User: The target is ribose-5-phosphate isomerase B from Gemmatimonadota.

Target sequence: MAHPGERIPIASDHAGFELKERLRTVLSEMGYSVDDIGTHSTASTDYPDYAHPLSQQVSDGAVQRGVLLCGTGLGMSYVANRYPGVRAAVSWSPEIAALARKHNDANVLVLPARFVSDEDAIAILRTWLETPFEGGRHQGRVAKIEQTNEHGDDTPGSGA

Starting binder: MTAKQMKIYLMGYKSRFQDPEEKKLYESLLKRLEELEAAGDEKGLKEHFEEMRKIAKKVVKKNR

Backbone model:
């Protein structure tokens, strides 16, 4: 379901920059407010510098969902999924994005910019944004993700 | 989180600081972060980042 007034942070490294700029326009056309965290050019960057700030916003509940882009999506997902409550899903097709929403309540979409066309990325983004979580038995399964012995904030390095 | 990443976090919220009081608050948060970074005050940076997160959440909630 679209959420009028929902603000969507979006971030990429240099490999995802051009696709991010395209998707910012798409998000605005769909009626979302967009917070562009960066990067802001094609100059070489380190993807953790963008994944960490966005993932912190989602983990804190300041925003509901976010979008990360890099070349393969893998590095962004590694960082994002270290954050409590973040469920980052690398999606290379609308079908995966739909299932990530329906079954896994994915709240961070990760796009592999080198492996999807602009057209496919737009379809993936629309699907992910518009597909609701199904709940039911999936909610119990998703809740188990947060079950760690070291899930407290006072246990540095825990959570894997 | 490094000071660079903390700056990126704060700047990602810039558009949410809308009225003059909020814009002044944004600038003071950024200035303090830069001061702590220049001083090499790692403990101060961590404490300031926690405060920044609280303020950002409040501003976002207010300006929804």

All structures and rankings here come from prediction, and none reflects a measured affinity.

What happens when the binder takes Q5R, I8K, Y13D and R53S?

Expert: The variant ranks far worse, with no reliable pose. In the starting binder, Q5 hydrogen-bonds to target D49, I8 packs against target D49, Y50 and P53, Y13 touches target Q57, and R53 forms a salt bridge with target D60. Burying charges and removing that bridge could both hurt. The start remains the baseline.

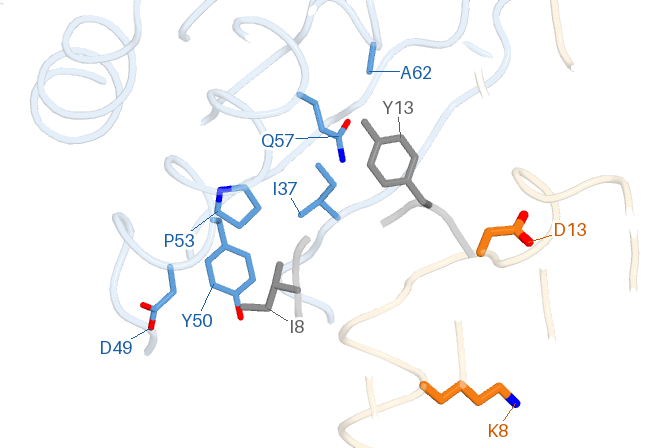
Y13D and I8K overlaid on the earlier pose near target Y50, P53 and Q57, with old side chains gray, new ones orange and target residues blue. Throughout, dashed lines are the polar contacts of just the one model drawn; some don't hold up in repeat predictions, and the text doesn't count them.

User: What about Q5M with K57M?

Expert: This pair ranks better and becomes the baseline. On the binder's first helix, M5 gives up the hydrogen bond to target D49 but adds packing on P48. On the third, M57 extends the contact from target A62 to D60 and G61. Flexible, nonpolar side chains plausibly suit both patches, though their contributions can't be separated.

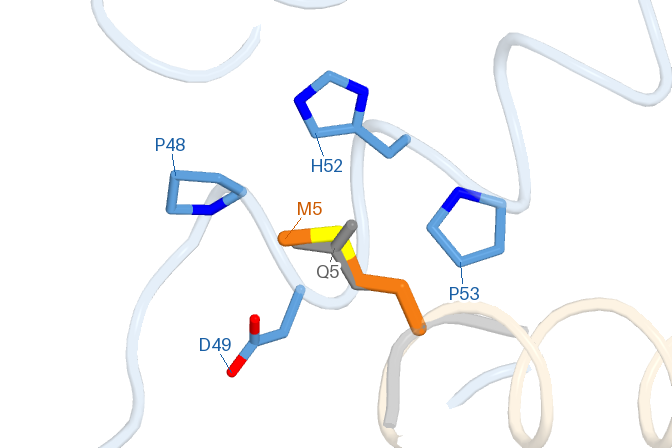
Q5M beside target P48, D49, H52 and P53.

User: And M11Q with Y26R?

Expert: The variant comes out ahead, and both substitutions carry forward. Neither position, in the first and second helices respectively, touches the target steadily before or after, so the contacts don't explain the gain.

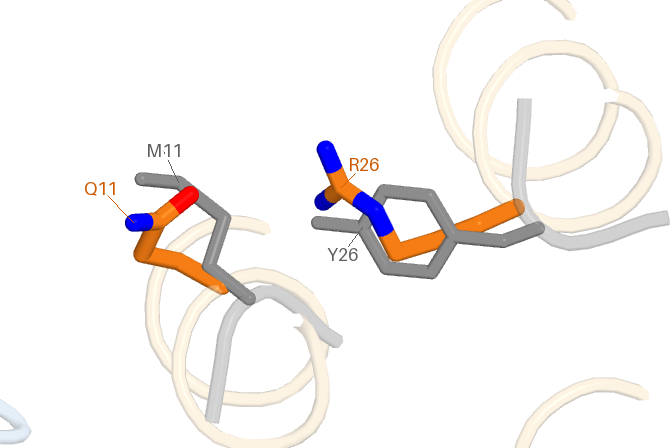
M11Q and Y26R, with no target residue close enough to draw.

User: How do Y9Q, Y13L, R16E and F49Y fare together?

Expert: They fall far behind the baseline, and the binder can't be placed with confidence. Binder Y9 normally rests on target P53 and Q56, with binder F49 also against Q56. Losing the ring at 9 may matter, as may bringing E16 near the target's acidic D35.

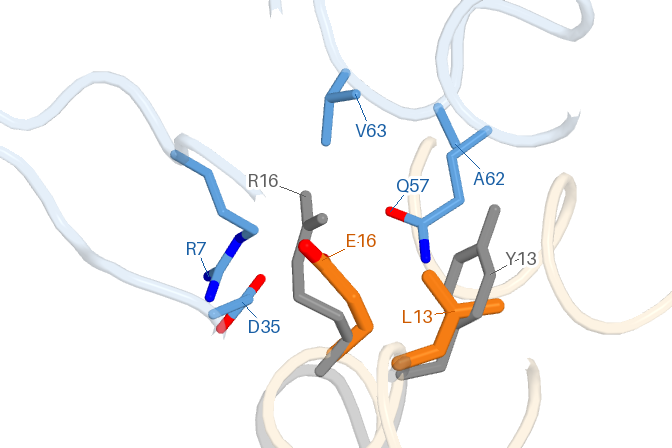
R16E and Y13L near target R7, D35, Q57 and A62.

User: What do Y13A and R16Y do?

Expert: The ranking is about level, so the baseline stays. Binder A13 gives up most of the tyrosine's contact with target Q57 and A62. Meanwhile, Y16 removes a positive charge beside target R7, packs on R7, A62 and V63, and hydrogen-bonds to Q57. One tyrosine may be compensating for the other.

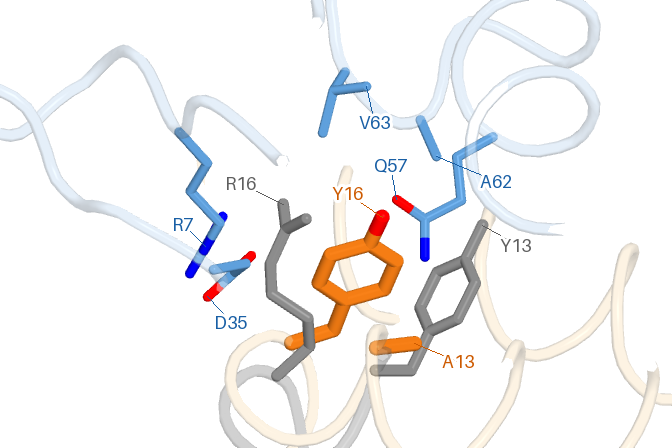
R16Y and Y13A beside target R7, Q57, A62 and V63.

User: What about M5W and R64K?

Expert: That variant ranks worse. Binder W5 reaches target P53 but leaves P48, and binder M1 loses target H52. At the binder's tail, K64 drops a faint contact with target G61 and A62. The rigid indole may fit less well than methionine.

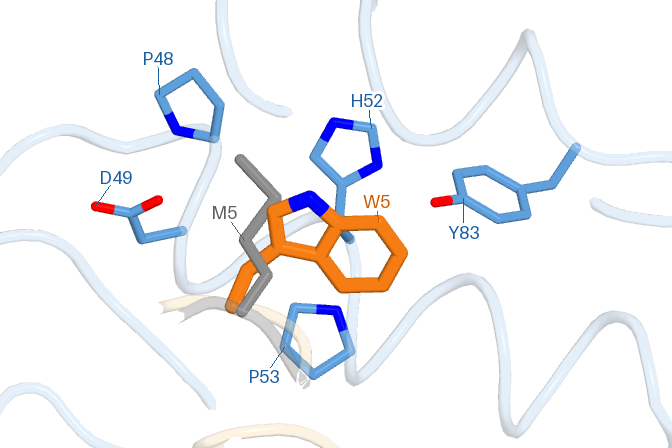
M5W among target P48, D49, H52 and P53.

User: And Y9N with R16K?

Expert: These come out far behind. Binder N9 hydrogen-bonds to the backbone of target P53 but no longer packs on Q56, while K16 only grazes target R7 and A62. The new polar contacts apparently don't make up for the lost packing.

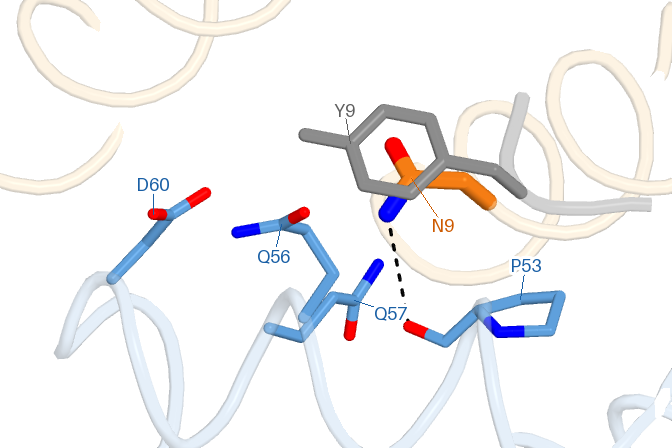
Y9N beside target P53, Q56 and Q57.

User: How does I8Y with Y9L do?

Expert: It ranks far worse and yields no dependable pose. The baseline's I8 and Y9 both lie against target P53. Tyrosine may crowd the first site, and leucine may cover the second poorly.

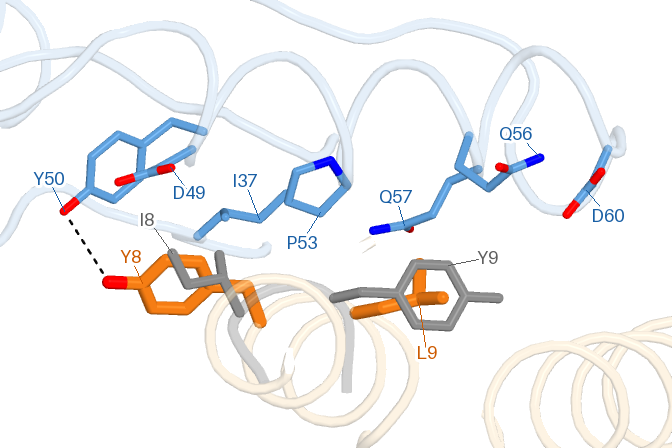
I8Y and Y9L near target Y50, P53 and Q56.

User: What about G12A and R53K?

Expert: The prediction puts them far behind. Binder A12 packs on target I37, where glycine makes only light contact. K53 keeps target Q56 but loses the salt bridge to D60, and binder V60 leaves target A62. Lysine's shorter reach or crowding by the added methyl could be responsible.

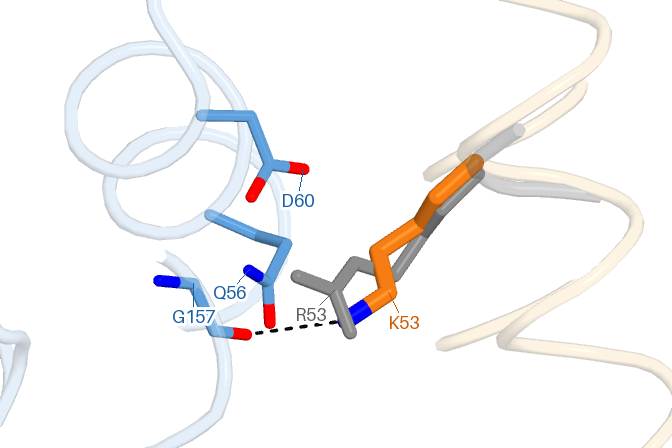
R53K near target Q56 and D60.

User: And R16L with V60F?

Expert: This variant ranks much worse. Binder L16 still meets target R7, and F60 still meets target A62. Binder M5 shifts from target P48 to P53, hinting that the bulkier F60 displaces the binder, but the contacts give no clear cause.

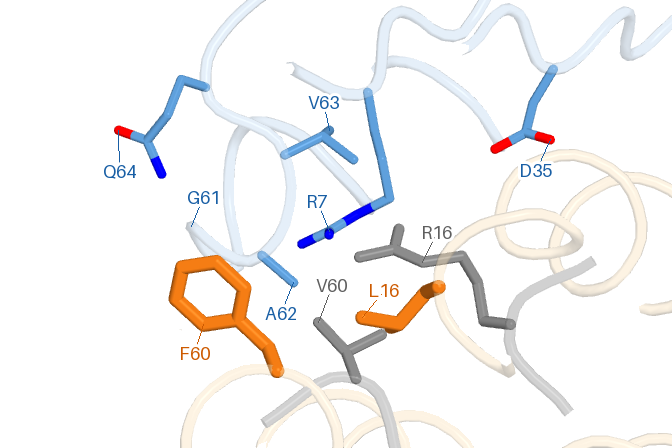
R16L and V60F near target R7, G61, A62 and V63.

User: What happens with Y9F and R16Y?

Expert: The ranking hardly moves, and neither is kept. Binder F9 preserves the packing on target P53 and Q56, suggesting that the ring matters more than the hydroxyl. With Y13 still present, Y16 packs only on target R7.

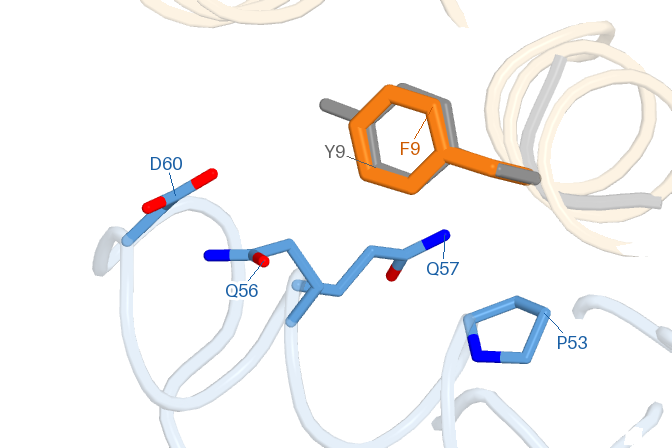
Y9F beside target P53 and Q56.

User: How about L10M, Y13A, K14E and R16Y?

Expert: This set ranks better and becomes the baseline. With little contact from A13, binder Y16 again packs on target R7, A62 and V63 and hydrogen-bonds to Q57, which binder Y9 now touches too. Since Y13A and R16Y alone leave the ranking level, L10M or K14E seems to contribute. Neither touches the target steadily, so the reason is unclear.

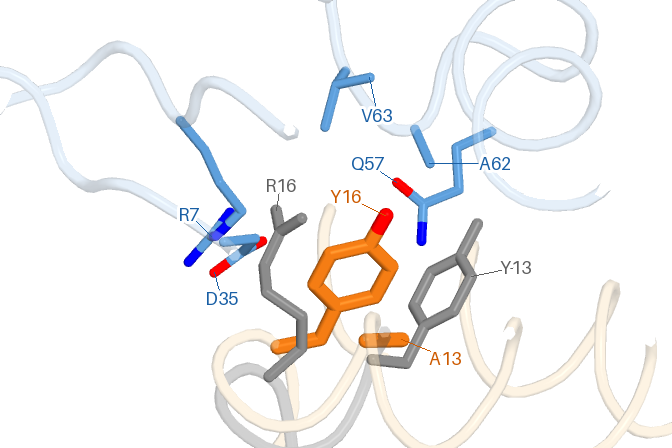
R16Y and Y13A near target R7, Q57, A62 and V63.

User: What do I8Q, Y9I, S15Q and R53I give?

Expert: They rank far worse, with no trustworthy placement. The substitutions alter both binder side chains flanking target P53, the serine that hydrogen-bonds to target R7 and D35, and the arginine paired with target D60. Any of these could matter.

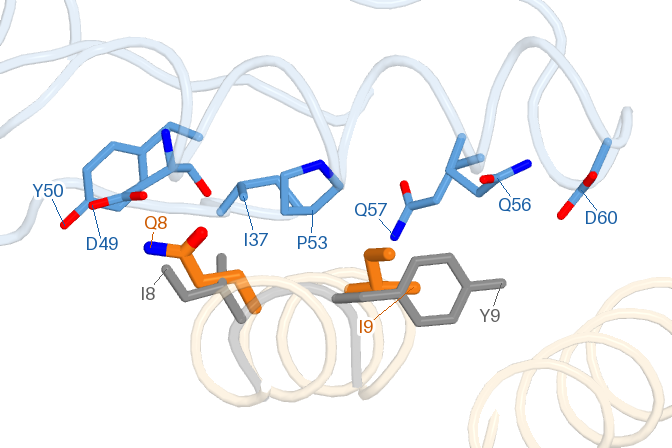
Y9I and I8Q overlaid on the earlier pose near target Y50, P53 and Q56.

User: And just I8T with R53I?

Expert: That also lands far behind, its pose unresolved. Threonine offers less nonpolar surface than binder I8 to target Y50 and P53, and isoleucine cannot form a salt bridge with target D60.

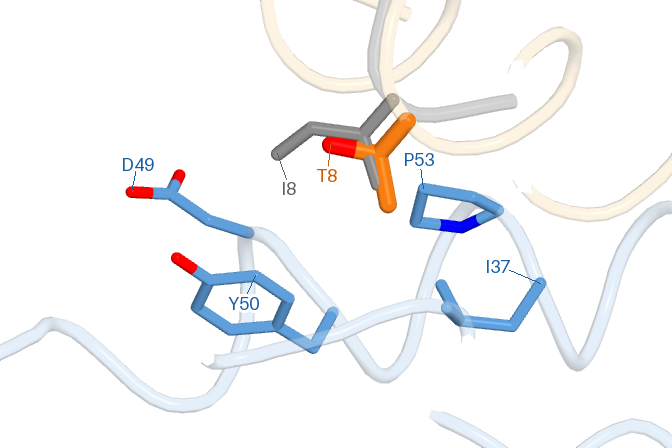
I8T overlaid on the earlier pose beside target D49, Y50 and P53.

User: What about M5Q, E14K, Y16R and M57K?

Expert: These reversions rank far worse. Binder Q5 hydrogen-bonds to target D49, R16 pairs with target D35, and K57 bonds to the backbone of target D60, while position 14 still has no steady contact. However, those side chains lose packing on target P48, P53, G61 and V63. Close packing seems more valuable here than extra polar bonds, which must compete with water.

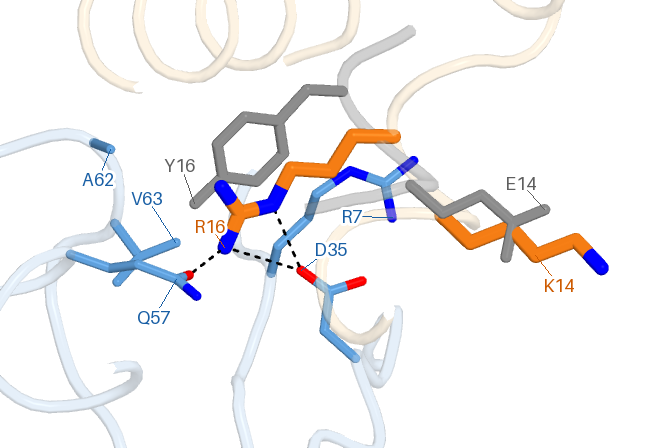
Y16R and E14K near target R7, D35, A62 and V63.

User: How do I8Y and Y9L fare on this baseline?

Expert: Again they come out far behind, without a credible pose. The new background evidently doesn't make up for altering binder I8 and Y9 around target P53.

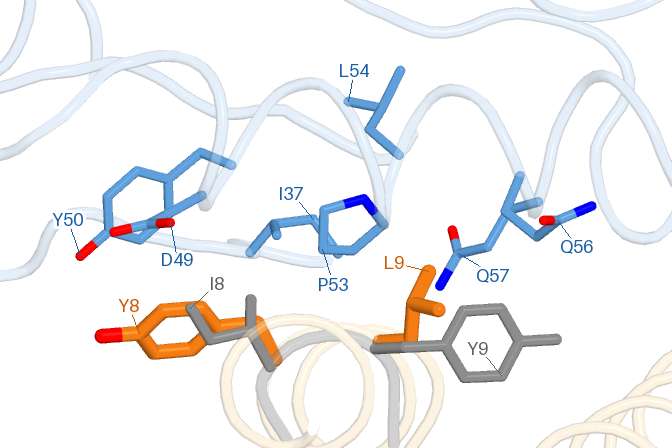
Y9L and I8Y overlaid on the earlier pose near target Y50, P53 and Q56.

User: And S15F with R64D?

Expert: The pair ranks much worse. Binder F15 lies across target R7, S33, V34 and D35 but forfeits serine's hydrogen bonds to R7 and D35. Binder D64 loses arginine's bond to the backbone of target G61. Added packing apparently can't replace those bonds.

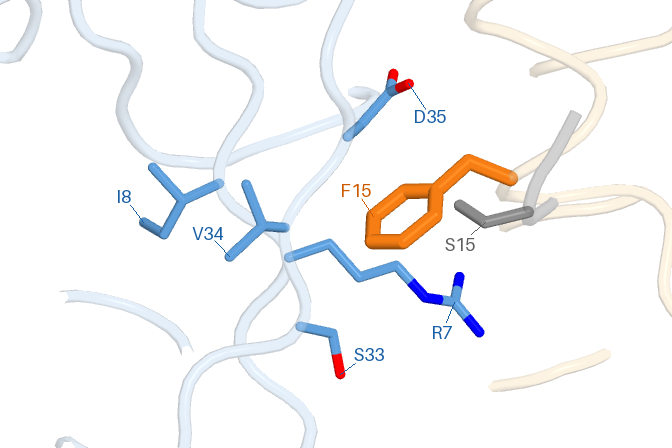
S15F beside target R7, S33, V34 and D35.

User: What about Y9L with R53Q?

Expert: It falls far behind, with no convincing pose. Leucine removes the binder's ring from target P53, Q56 and Q57, and neutral glutamine cannot supply the charge that pairs with target D60. Either loss may be enough.

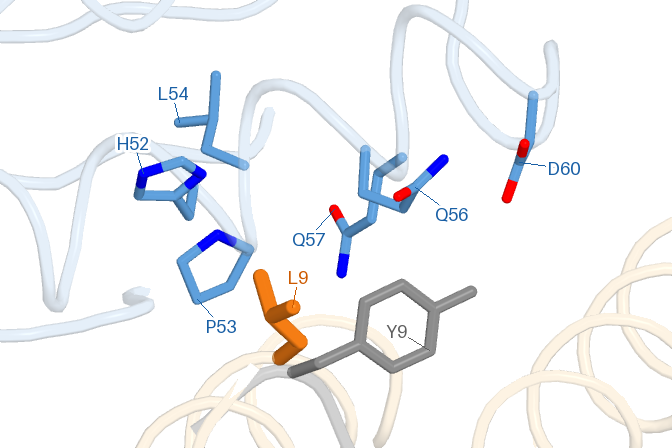
Y9L overlaid on the earlier pose near target P53, Q56 and Q57.

User: Which design is best overall, and what does this target want?

Expert: The best carries Q5M, L10M, M11Q, Y13A, K14E, R16Y, Y26R and K57M. It ranks far better than the start, with a confidently predicted interface.

Final binder: MTAKMMKIYMQGAESYFQDPEEKKLRESLLKRLEELEAAGDEKGLKEHFEEMRKIAMKVVKKNR

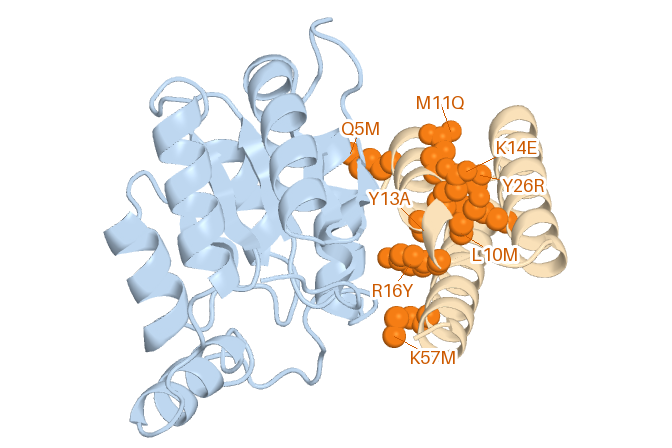
The final complex, with the target pale blue, the binder pale orange and side chains that differ from the start as orange spheres.

The predictions favor nonpolar packing around target P53, with binder M5, I8 and an aromatic ring at 9. Binder F49 meets target Q56, while M57 and V60 cover the patch around target A62. Tyrosine at 16 reaches that patch too when 13 is small.

The favored design also keeps polar links from binder K4 to target D49, S15 to R7 and D35, R53 to D60, and R64 to the G61 backbone.

The predictions argue against replacing binder I8 or R53, removing the ring at 9, or adding bulk at 5, 12, 15 or 60. Every variant combines substitutions, so these preferences for single positions remain inferences.